The target is a Rothia protein containing an Activator of Hsp90 ATPase homologue 1/2-like C-terminal domain: MNFDFDTIALEQVLTFTHDFEATPEALYEAFTSAELLPQWFGPEGFTVPLDTVDIEVREGGPQKFVMVSEENPEFTSPVNGTFHKLVPGELIEGYEAIGVELAETHGMEEGSYFLNRTAFQKIDENTTRVTITQGPMDPAMHEMATAGWKSSFNKLNRILAA

The starting binder is a nanobody, numbered sequentially: QVQLVESGGGLVQPGGSLRLSCAASRSTLPGFFSGWYRQAPGKERESVASHLVGGETIYADSVKGRFTISRDNAKNTVYLQMNSLKPEDTAVYYCTTFLFPLPLGSWGQGTQVTVSS

The predicted pose of the binder on its target:
């Protein structure tokens, strides 16, 4: 796997930031822990059943789980990710190959994949900036994708405040 | 390939009402967002109304109080009830859905709404 955002057209790369009152280490754990991630990942109205979680925090390890709609459990959104690079408290890079069913459903080529990067930067004593980078992604979808992440981050904020 | 089919557009006088529907052509996930956008001739496409799966709704200021988005998950259908229509609402209306966190969204073909006296 050649993990390089520089090979993706700039307009096809989503990037945005969000500031948390938490340490980089706490945030890194929230993104990688099989116990913590299911408590917050997914927009408001989705849950992640524990029996769907398969996370091994290592290069080439799985980051897999299924988000399920609370209002309509038939609506699910699986994440079938693979870790590429891990720098504790600093960086998570991964990718997800798009399976045949999803590719056909959305008019994409079989074997397509997208790249994800999450970076954690302490910007002052109490605040860590998280930068999300994803691509390739149609520019028309960037606003909705950001809204989805921000909605998920509302749940993360609640567990970090506890 | 998922196809979204808009219907319910048409010609209506100012002050009138229309109800737009957007149905998926197959039984597929509608995504965590379902929403309506519109594009008038010579203008950029703009967001009109959005419905999150968790029940939150978001409206453009220009349509608040006049338009209502709703969603029937059992029918995989999203609706836009448009009341008190104005000539400025004239546009092609598009529905869309977006699946989080995958950047996989779908657009419909659009339905024309024309508001004229």
């Amino acid at each position: 796997m050649n993990f390089d955002f520089d090979t993706i057209a700039l307009e096809q790369v989503l990037t945005f930031t969000h500031d948390f009152e938490a340490t980089p280490e706490a945030l890194y754990e929230a993104f990688t822990s099989a116990e913590l991630l299911p408590q917050w990942f997914g927009p408001e109205g989705f849950t992640v059943p524990l029996d769907t979680v398969d996370i091994e925090v290592r290069e080439g390890g799985p980051q897999k789980f299924v988000m399920v709609s609370e209002e309509n459990p038939e609506f699910t959104s699986p994440v079938n990710g693979t870790f590429h690079k891990l720098v504790p408290g600093e960086l998570i890079e991964g990718y997800e190959a798009i399976g045949v069913e999803l590719a056909e459903t959305h008019g994409m080529e079989e074997g397509s994949y997208f790249l994800n990067r999450t970076a954690f930067q302490k910007i002052d004593e109490n605040t860590t900036r998280v930068t999300i980078t994803q691509g390739p992604m149609d520019p028309a979808m960037h606003e909705m994708a950001t809204a989805g992440w921000k909605s998920s981050f509302n749940k993360l904020n609640r567990i970090l405040a506890a | 390939q998922v196809q979204l089919v808009e219907s319910g557009g048409g010609l209506v006088q100012p002050g009138g009402s229309l109800r737009l529907s957007c149905a998926a052509s197959r039984s597929t996930l509608p995504g965590f967002f379902s929403g309506w956008y519109r594009q008038a001739p010579g203008k950029e496409r703009e967001s009109v109304a959005s419905h999150l799966v968790g029940g939150e709704t978001i409206y453009a200021d220009s349509v608040k109080g006049r338009f209502t988005i709703s969603r029937d998950n059992a029918k995989n259908t999203v609706y836009l009830q448009m009341n008190s229509l104005k000539p400025e609402d004239t546009a092609v209306y598009y529905c869309t859905t977006f699946l989080f966190p995958l950047p996989l969204g779908s657009w419909g073909q659009g339905t024309q709404v024309t508001v004229s006296s």

All structures and binding outcomes here are predicted, not measured.

## Mutant 1: F32T, F33V, V53L

Binder F32 contacts target P43 and F46, F33 contacts M144 and A147, and V53 contacts F46. Is this mutant a stronger or weaker binder than its parent, the starting design?

Result: Neither; it is predicted to be about on par, and the parent stays. T32 has no lasting contact, V33 keeps only target M144, and L53 meets F46. Losses and gains may cancel.

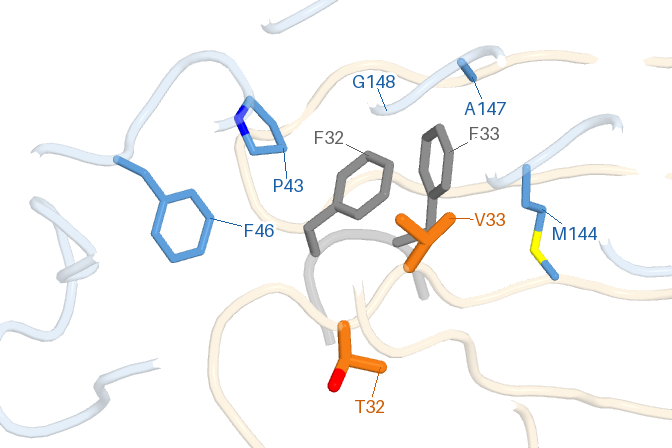
F33V and F32T near target P43, F46 and M144, with old side chains gray, new ones orange and target residues blue. These views use one predicted model apiece and draw its polar contacts as dashes; the description keeps to bonds found in a majority of the models.

## Mutant 2: F100N

In CDR3, binder F100 nestles among target F41, G42, P43, M67, G148, W149 and S152. What is the best estimate for asparagine here?

Result: Binding weakens greatly, by this estimate, and no reliable pose emerges. A small polar amide probably cannot fill this largely hydrophobic pocket.

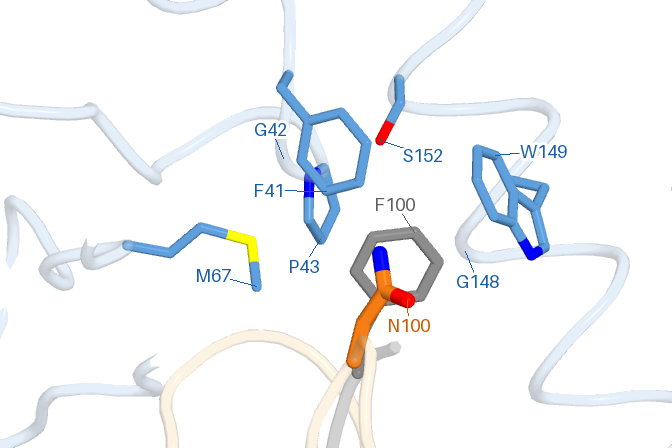
F100N with target F41, P43, M67 and W149.

## Mutant 3: S106N

Binder S106 only grazes target H106. Does S106N strengthen binding?

Result: No, predicted binding stays about the same, and the parent stays. N106 merely brushes target T105 and H106, suggesting a peripheral position.

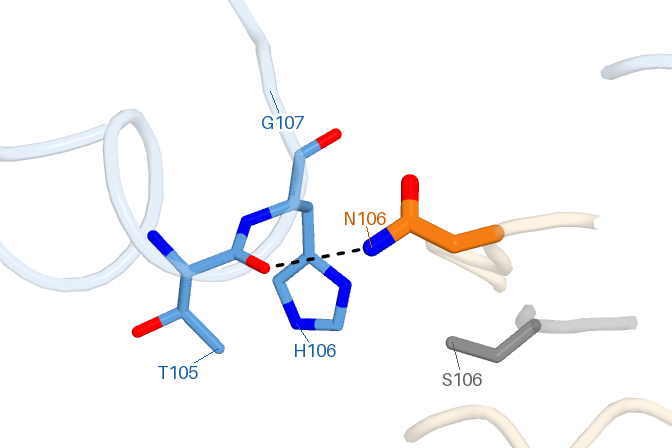
S106N beside target T105 and H106.

## Mutant 4: G105S

Binder G105, in CDR3, lies at the fringe of target H106 and M141. Is G105S stronger or weaker?

Result: Stronger, as predicted, and it becomes the parent. S105 rests against target M141, and neighboring binder S106 gains a hydrogen bond to target H106. Serine may steady the loop.

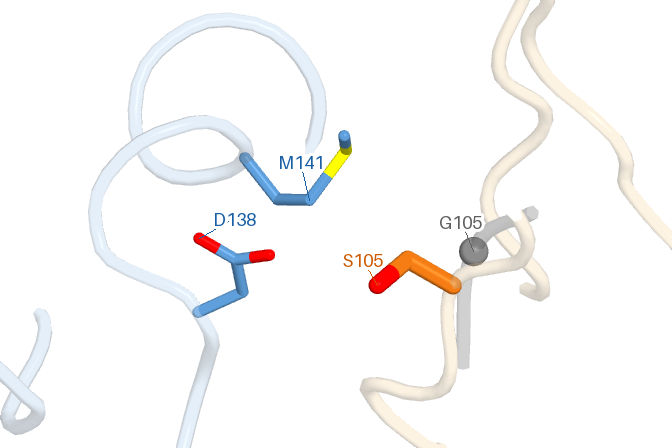
G105S near target D138 and M141.

## Mutant 5: F32E, F100I, S106Y

Binder F32 touches target P43 and F46, F100 occupies the W149 pocket, and S106 hydrogen-bonds to H106. Do these edits strengthen, weaken or preserve binding?

Result: They weaken it sharply, by this estimate, and the pose moves. I100 keeps only target P43 and G148, E32 approaches the like charge of target E71, and Y106 loses the hydrogen bond. Any of these could contribute.

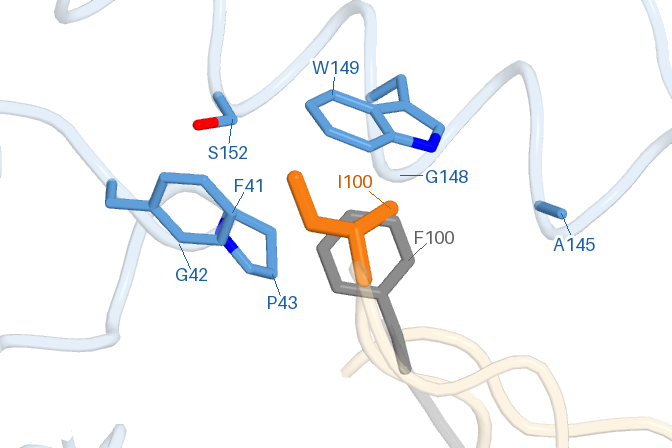
F100I with target P43, G148 and W149.

## Mutant 6: P103W

Binder P103 lies against target F114, Q134 and M137. Does P103W strengthen binding?

Result: No, modelled binding gets weaker. W103 keeps target M137 but trades F114 and Q134 for M144 and A145, while binder F98 loses contacts. The bulky ring probably crowds its neighbor.

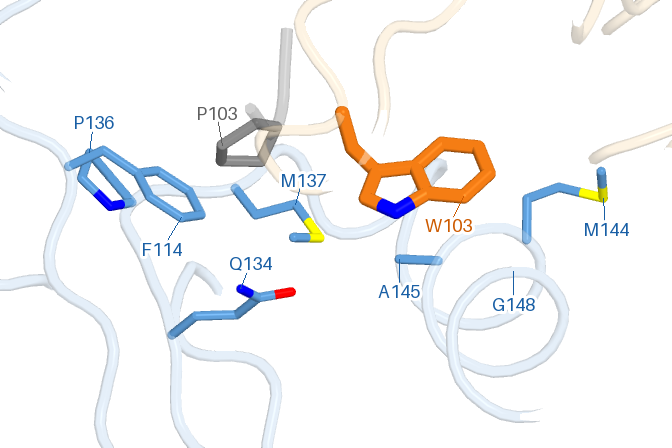
P103W among target F114, M137 and M144.

## Mutant 7: L29I, G31A, F100T

Binder L29 and G31, in CDR1, skim target F75, while F100 fills its pocket. Is this mutant stronger or weaker?

Result: Far weaker in the prediction, with no dependable pose. Losing the F100 ring is the likely cause, given F100N, though the edits are not separated.

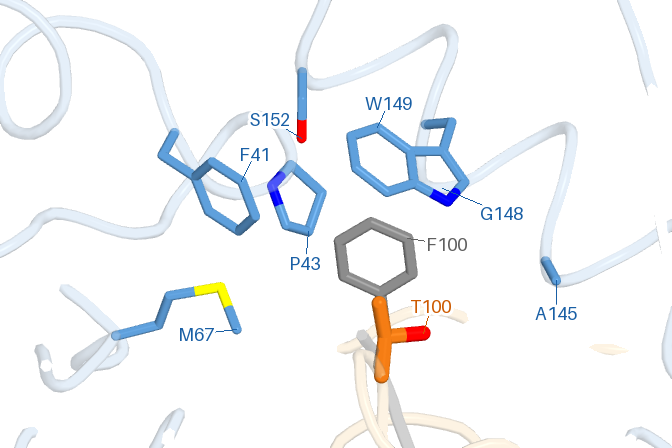
F100T with target P43, M67 and W149.

## Mutant 8: S50I, L52I, L104P

Binder S50 grazes target M144, L52 has no stable contact, and L104 sits among target I98, H106, M108 and F114. What is the best estimate for these edits?

Result: Binding weakens, by this estimate. I50 reaches target E143 and M144, and I52 reaches A147, but P104 moves over to M137, D138 and M141. Vacating the leucine's site may outweigh the gains.

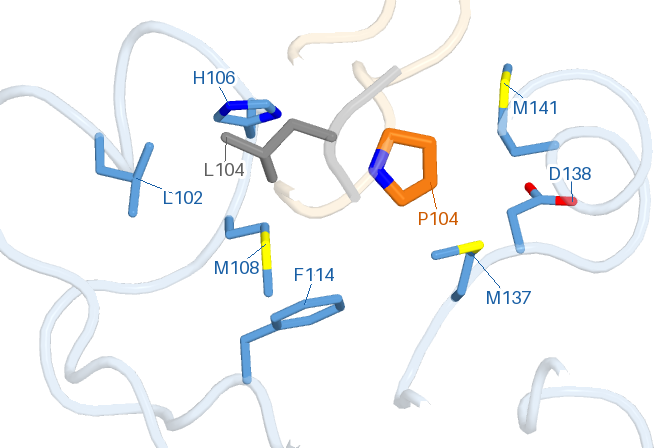
L104P with target M108, F114 and M141.

## Mutant 9: V53L

In the current parent, binder V53 in CDR2 makes no lasting target contact. Does V53L alone strengthen binding?

Result: Yes, predicted binding strengthens, and this becomes the parent. L53 meets target F46, plausibly because leucine reaches one carbon farther than valine.

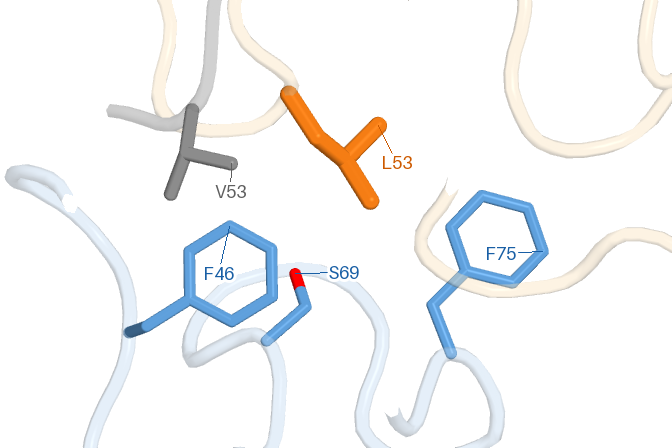
V53L near target F46, with the old binder laid onto the new pose.

## Mutant 10: F33Y, I58R

Binder F33 contacts target P43, M144 and G148, while I58 brushes A147. Is this mutant stronger or weaker?

Result: Weaker, according to the prediction. Y33 hydrogen-bonds to the backbone of target M144 and G148 but leaves P43, and R58 remains marginal. The new bonds may not repay burying a hydroxyl, though neither edit is tested alone.

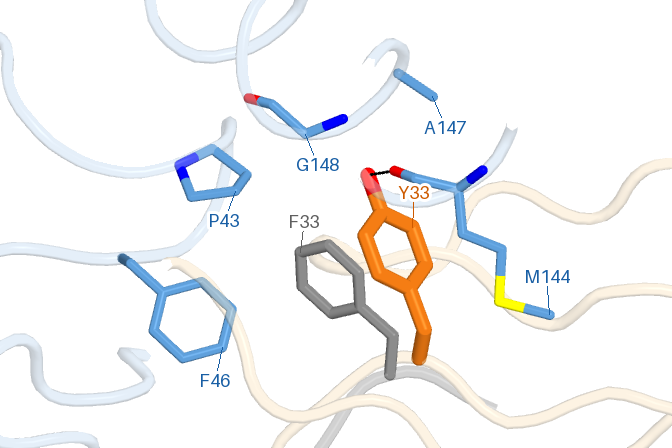
F33Y with target P43, M144 and G148.

## Mutant 11: L99R

Binder L99 rests on target L102. Does L99R strengthen, weaken or preserve binding?

Result: It weakens binding, by this estimate. R99 forms a salt bridge with target E96 and a hydrogen bond to the P78 backbone, but binder P101 loses target M67 and L104 loses I98. Arginine may disturb this parent's CDR3 packing.

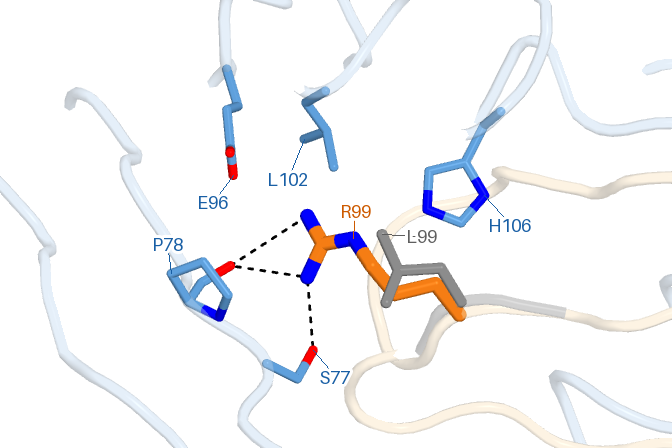
L99R near target P78, E96 and L102.

## Mutant 12: G35N, L53M

Binder G35 hardly reaches target M144, and L53 contacts F46. Do these edits strengthen binding?

Result: No, computed binding gets much weaker. N35 meets target M144, and M53 touches both F46 and F75, so the contacts do not explain the drop.

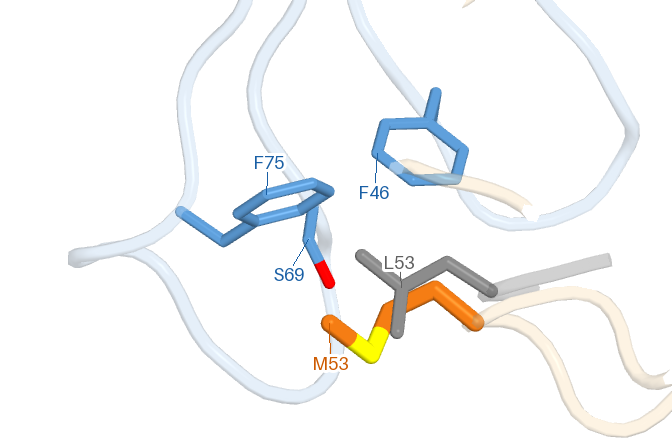
L53M near target F46 and F75.

## Mutant 13: F32Y, L102S

Binder F32 now leans on target H106, and binder L102 on target E96 and F114. Is this mutant stronger or weaker?

Result: Stronger in the prediction, and both edits pass into the parent. Y32 hydrogen-bonds to target H106 and adds F75, while S102 only skims P78, E96 and I98. The new bond or less bulk beside the acidic E96 could be responsible.

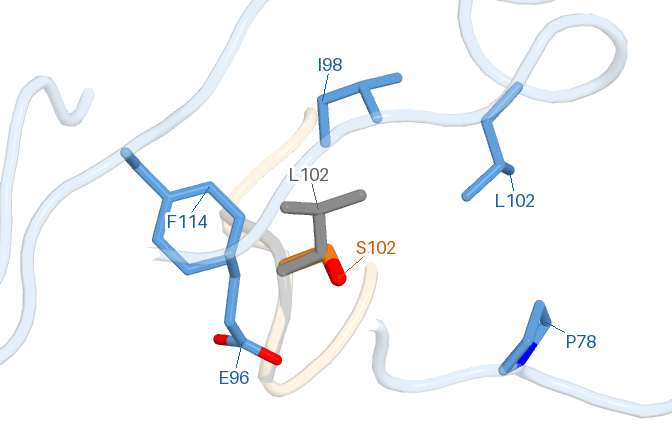
L102S near target E96, I98 and F114.

## Mutant 14: G31T, G54P, L99R

Binder G31 grazes target F46 and F75, G54 grazes E44 and G45, and L99 contacts target L102. What is the best estimate for this combination?

Result: Binding strengthens, by this estimate, and all three edits join the parent. T31 contacts target F46, F75 and T76, and P54 contacts E44, G45 and E71. R99 pairs with target E96, hydrogen-bonds to S77 and the P78 backbone, and keeps L102. Since L99R alone hurt earlier, either the glycine replacements compensate or the smaller binder S102 makes room for it.

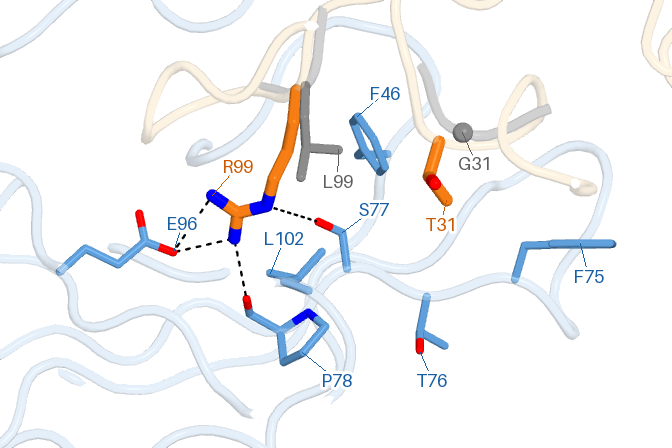
L99R and G31T with target F46, F75, S77 and E96.

## Mutant 15: L53F

Binder L53 sits against target F46. Does L53F strengthen binding?

Result: No, predicted binding stays about the same, so leucine remains. F53 exchanges target F46 for P43, E44 and S151, apparently an even trade.

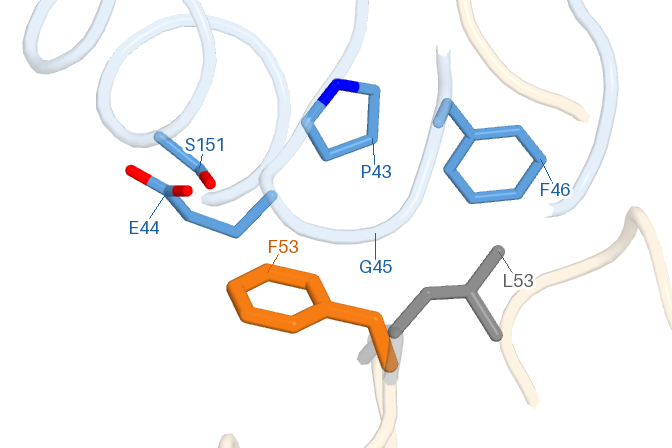
L53F with target P43, F46 and S151.

## Mutant 16: S27R, S102H, S106N

Binder S27 contacts target F75, S102 hydrogen-bonds to E96 and touches F114, and S106 brushes H106. Is this mutant stronger or weaker?

Result: Much weaker, as modelled. R27 finds no stable partner, H102 leaves target E96 for Q134 and M137, and N106 stays marginal. The binder's N-terminus also loses its backbone bonds to target E104 and T105. S106N was neutral earlier, so the other edits are likelier causes.

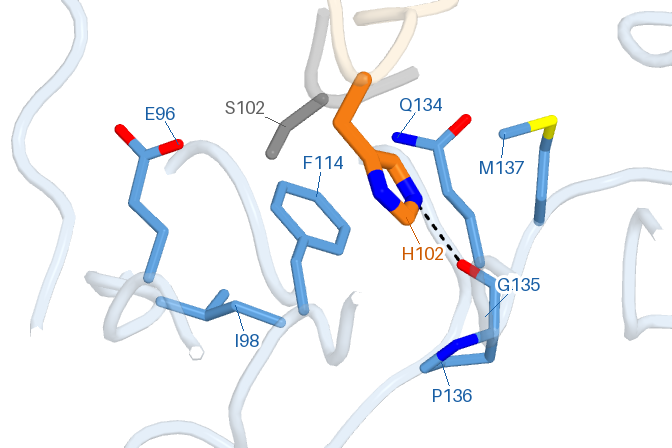
S102H among target E96, F114 and Q134.

## Mutant 17: F98N

Binder F98 covers target M141, M144 and A145 on a helix. Does F98N strengthen, weaken or preserve binding?

Result: It weakens binding greatly, by this estimate. N98 only grazes target M141, probably being too short and polar for this hydrophobic face.

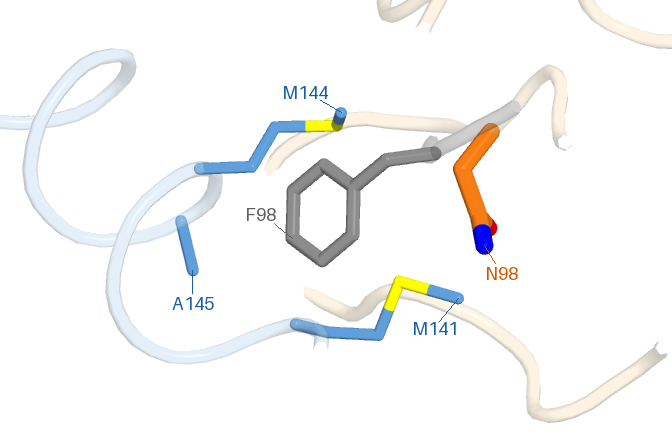
F98N with target M141, M144 and A145.

## Mutant 18: L104F

Binder L104 fits among target L102, H106, M108 and F114. Does L104F strengthen binding?

Result: No, predicted binding gets weaker. F104 gains target I98 but loses F114, and binder Q1 and V2 lose contacts with target T105 to G107. The ring may be too large for the site.

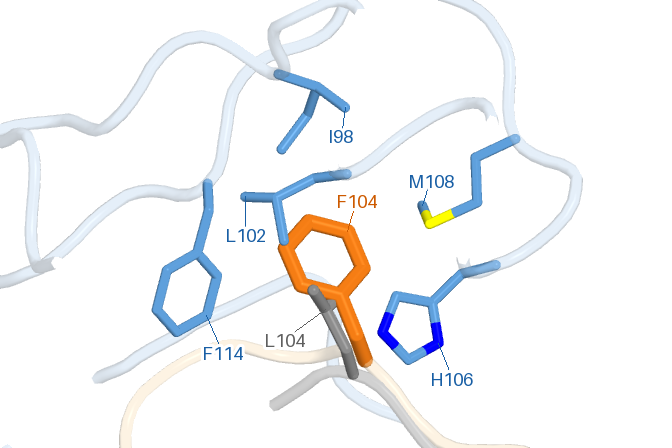
L104F among target I98, H106, M108 and F114.

## What does this target want?

The best design is mutant 14, predicted to bind far better than the start. It carries G31T, F32Y, V53L, G54P, L99R, L102S and G105S.

Its sequence is: QVQLVESGGGLVQPGGSLRLSCAASRSTLPTYFSGWYRQAPGKERESVASHLLPGETIYADSVKGRFTISRDNAKNTVYLQMNSLKPEDTAVYYCTTFRFPSPLSSWGQGTQVTVSS

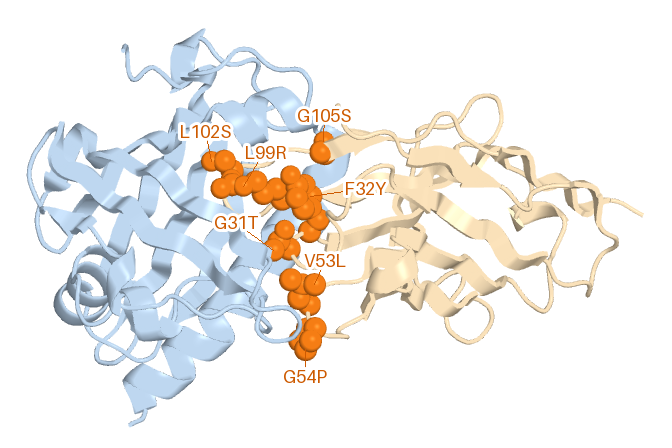
The final complex, with the target pale blue, the binder pale orange and changed side chains as orange spheres.

The predictions favor two aromatic anchors in CDR3: binder F100 in the pocket of target F41, P43, M67 and W149, and binder F98 on target M141, M144 and A145. Nearby they favor a compact proline at binder 103, leucine at 104, and serine at 105 against target M141. Leucine at binder 53 suits target F46, and phenylalanine there does about as well.

Around this core, binder Y32 bonds to target H106, R99 and S102 engage target E96, and T31 and P54 add contacts where glycines barely reached. These residues are favored only as combinations.

The predictions argue against small or polar replacements for the anchors, larger rings at binder 103 or 104, and adding a salt bridge or hydrogen bond at the expense of existing packing.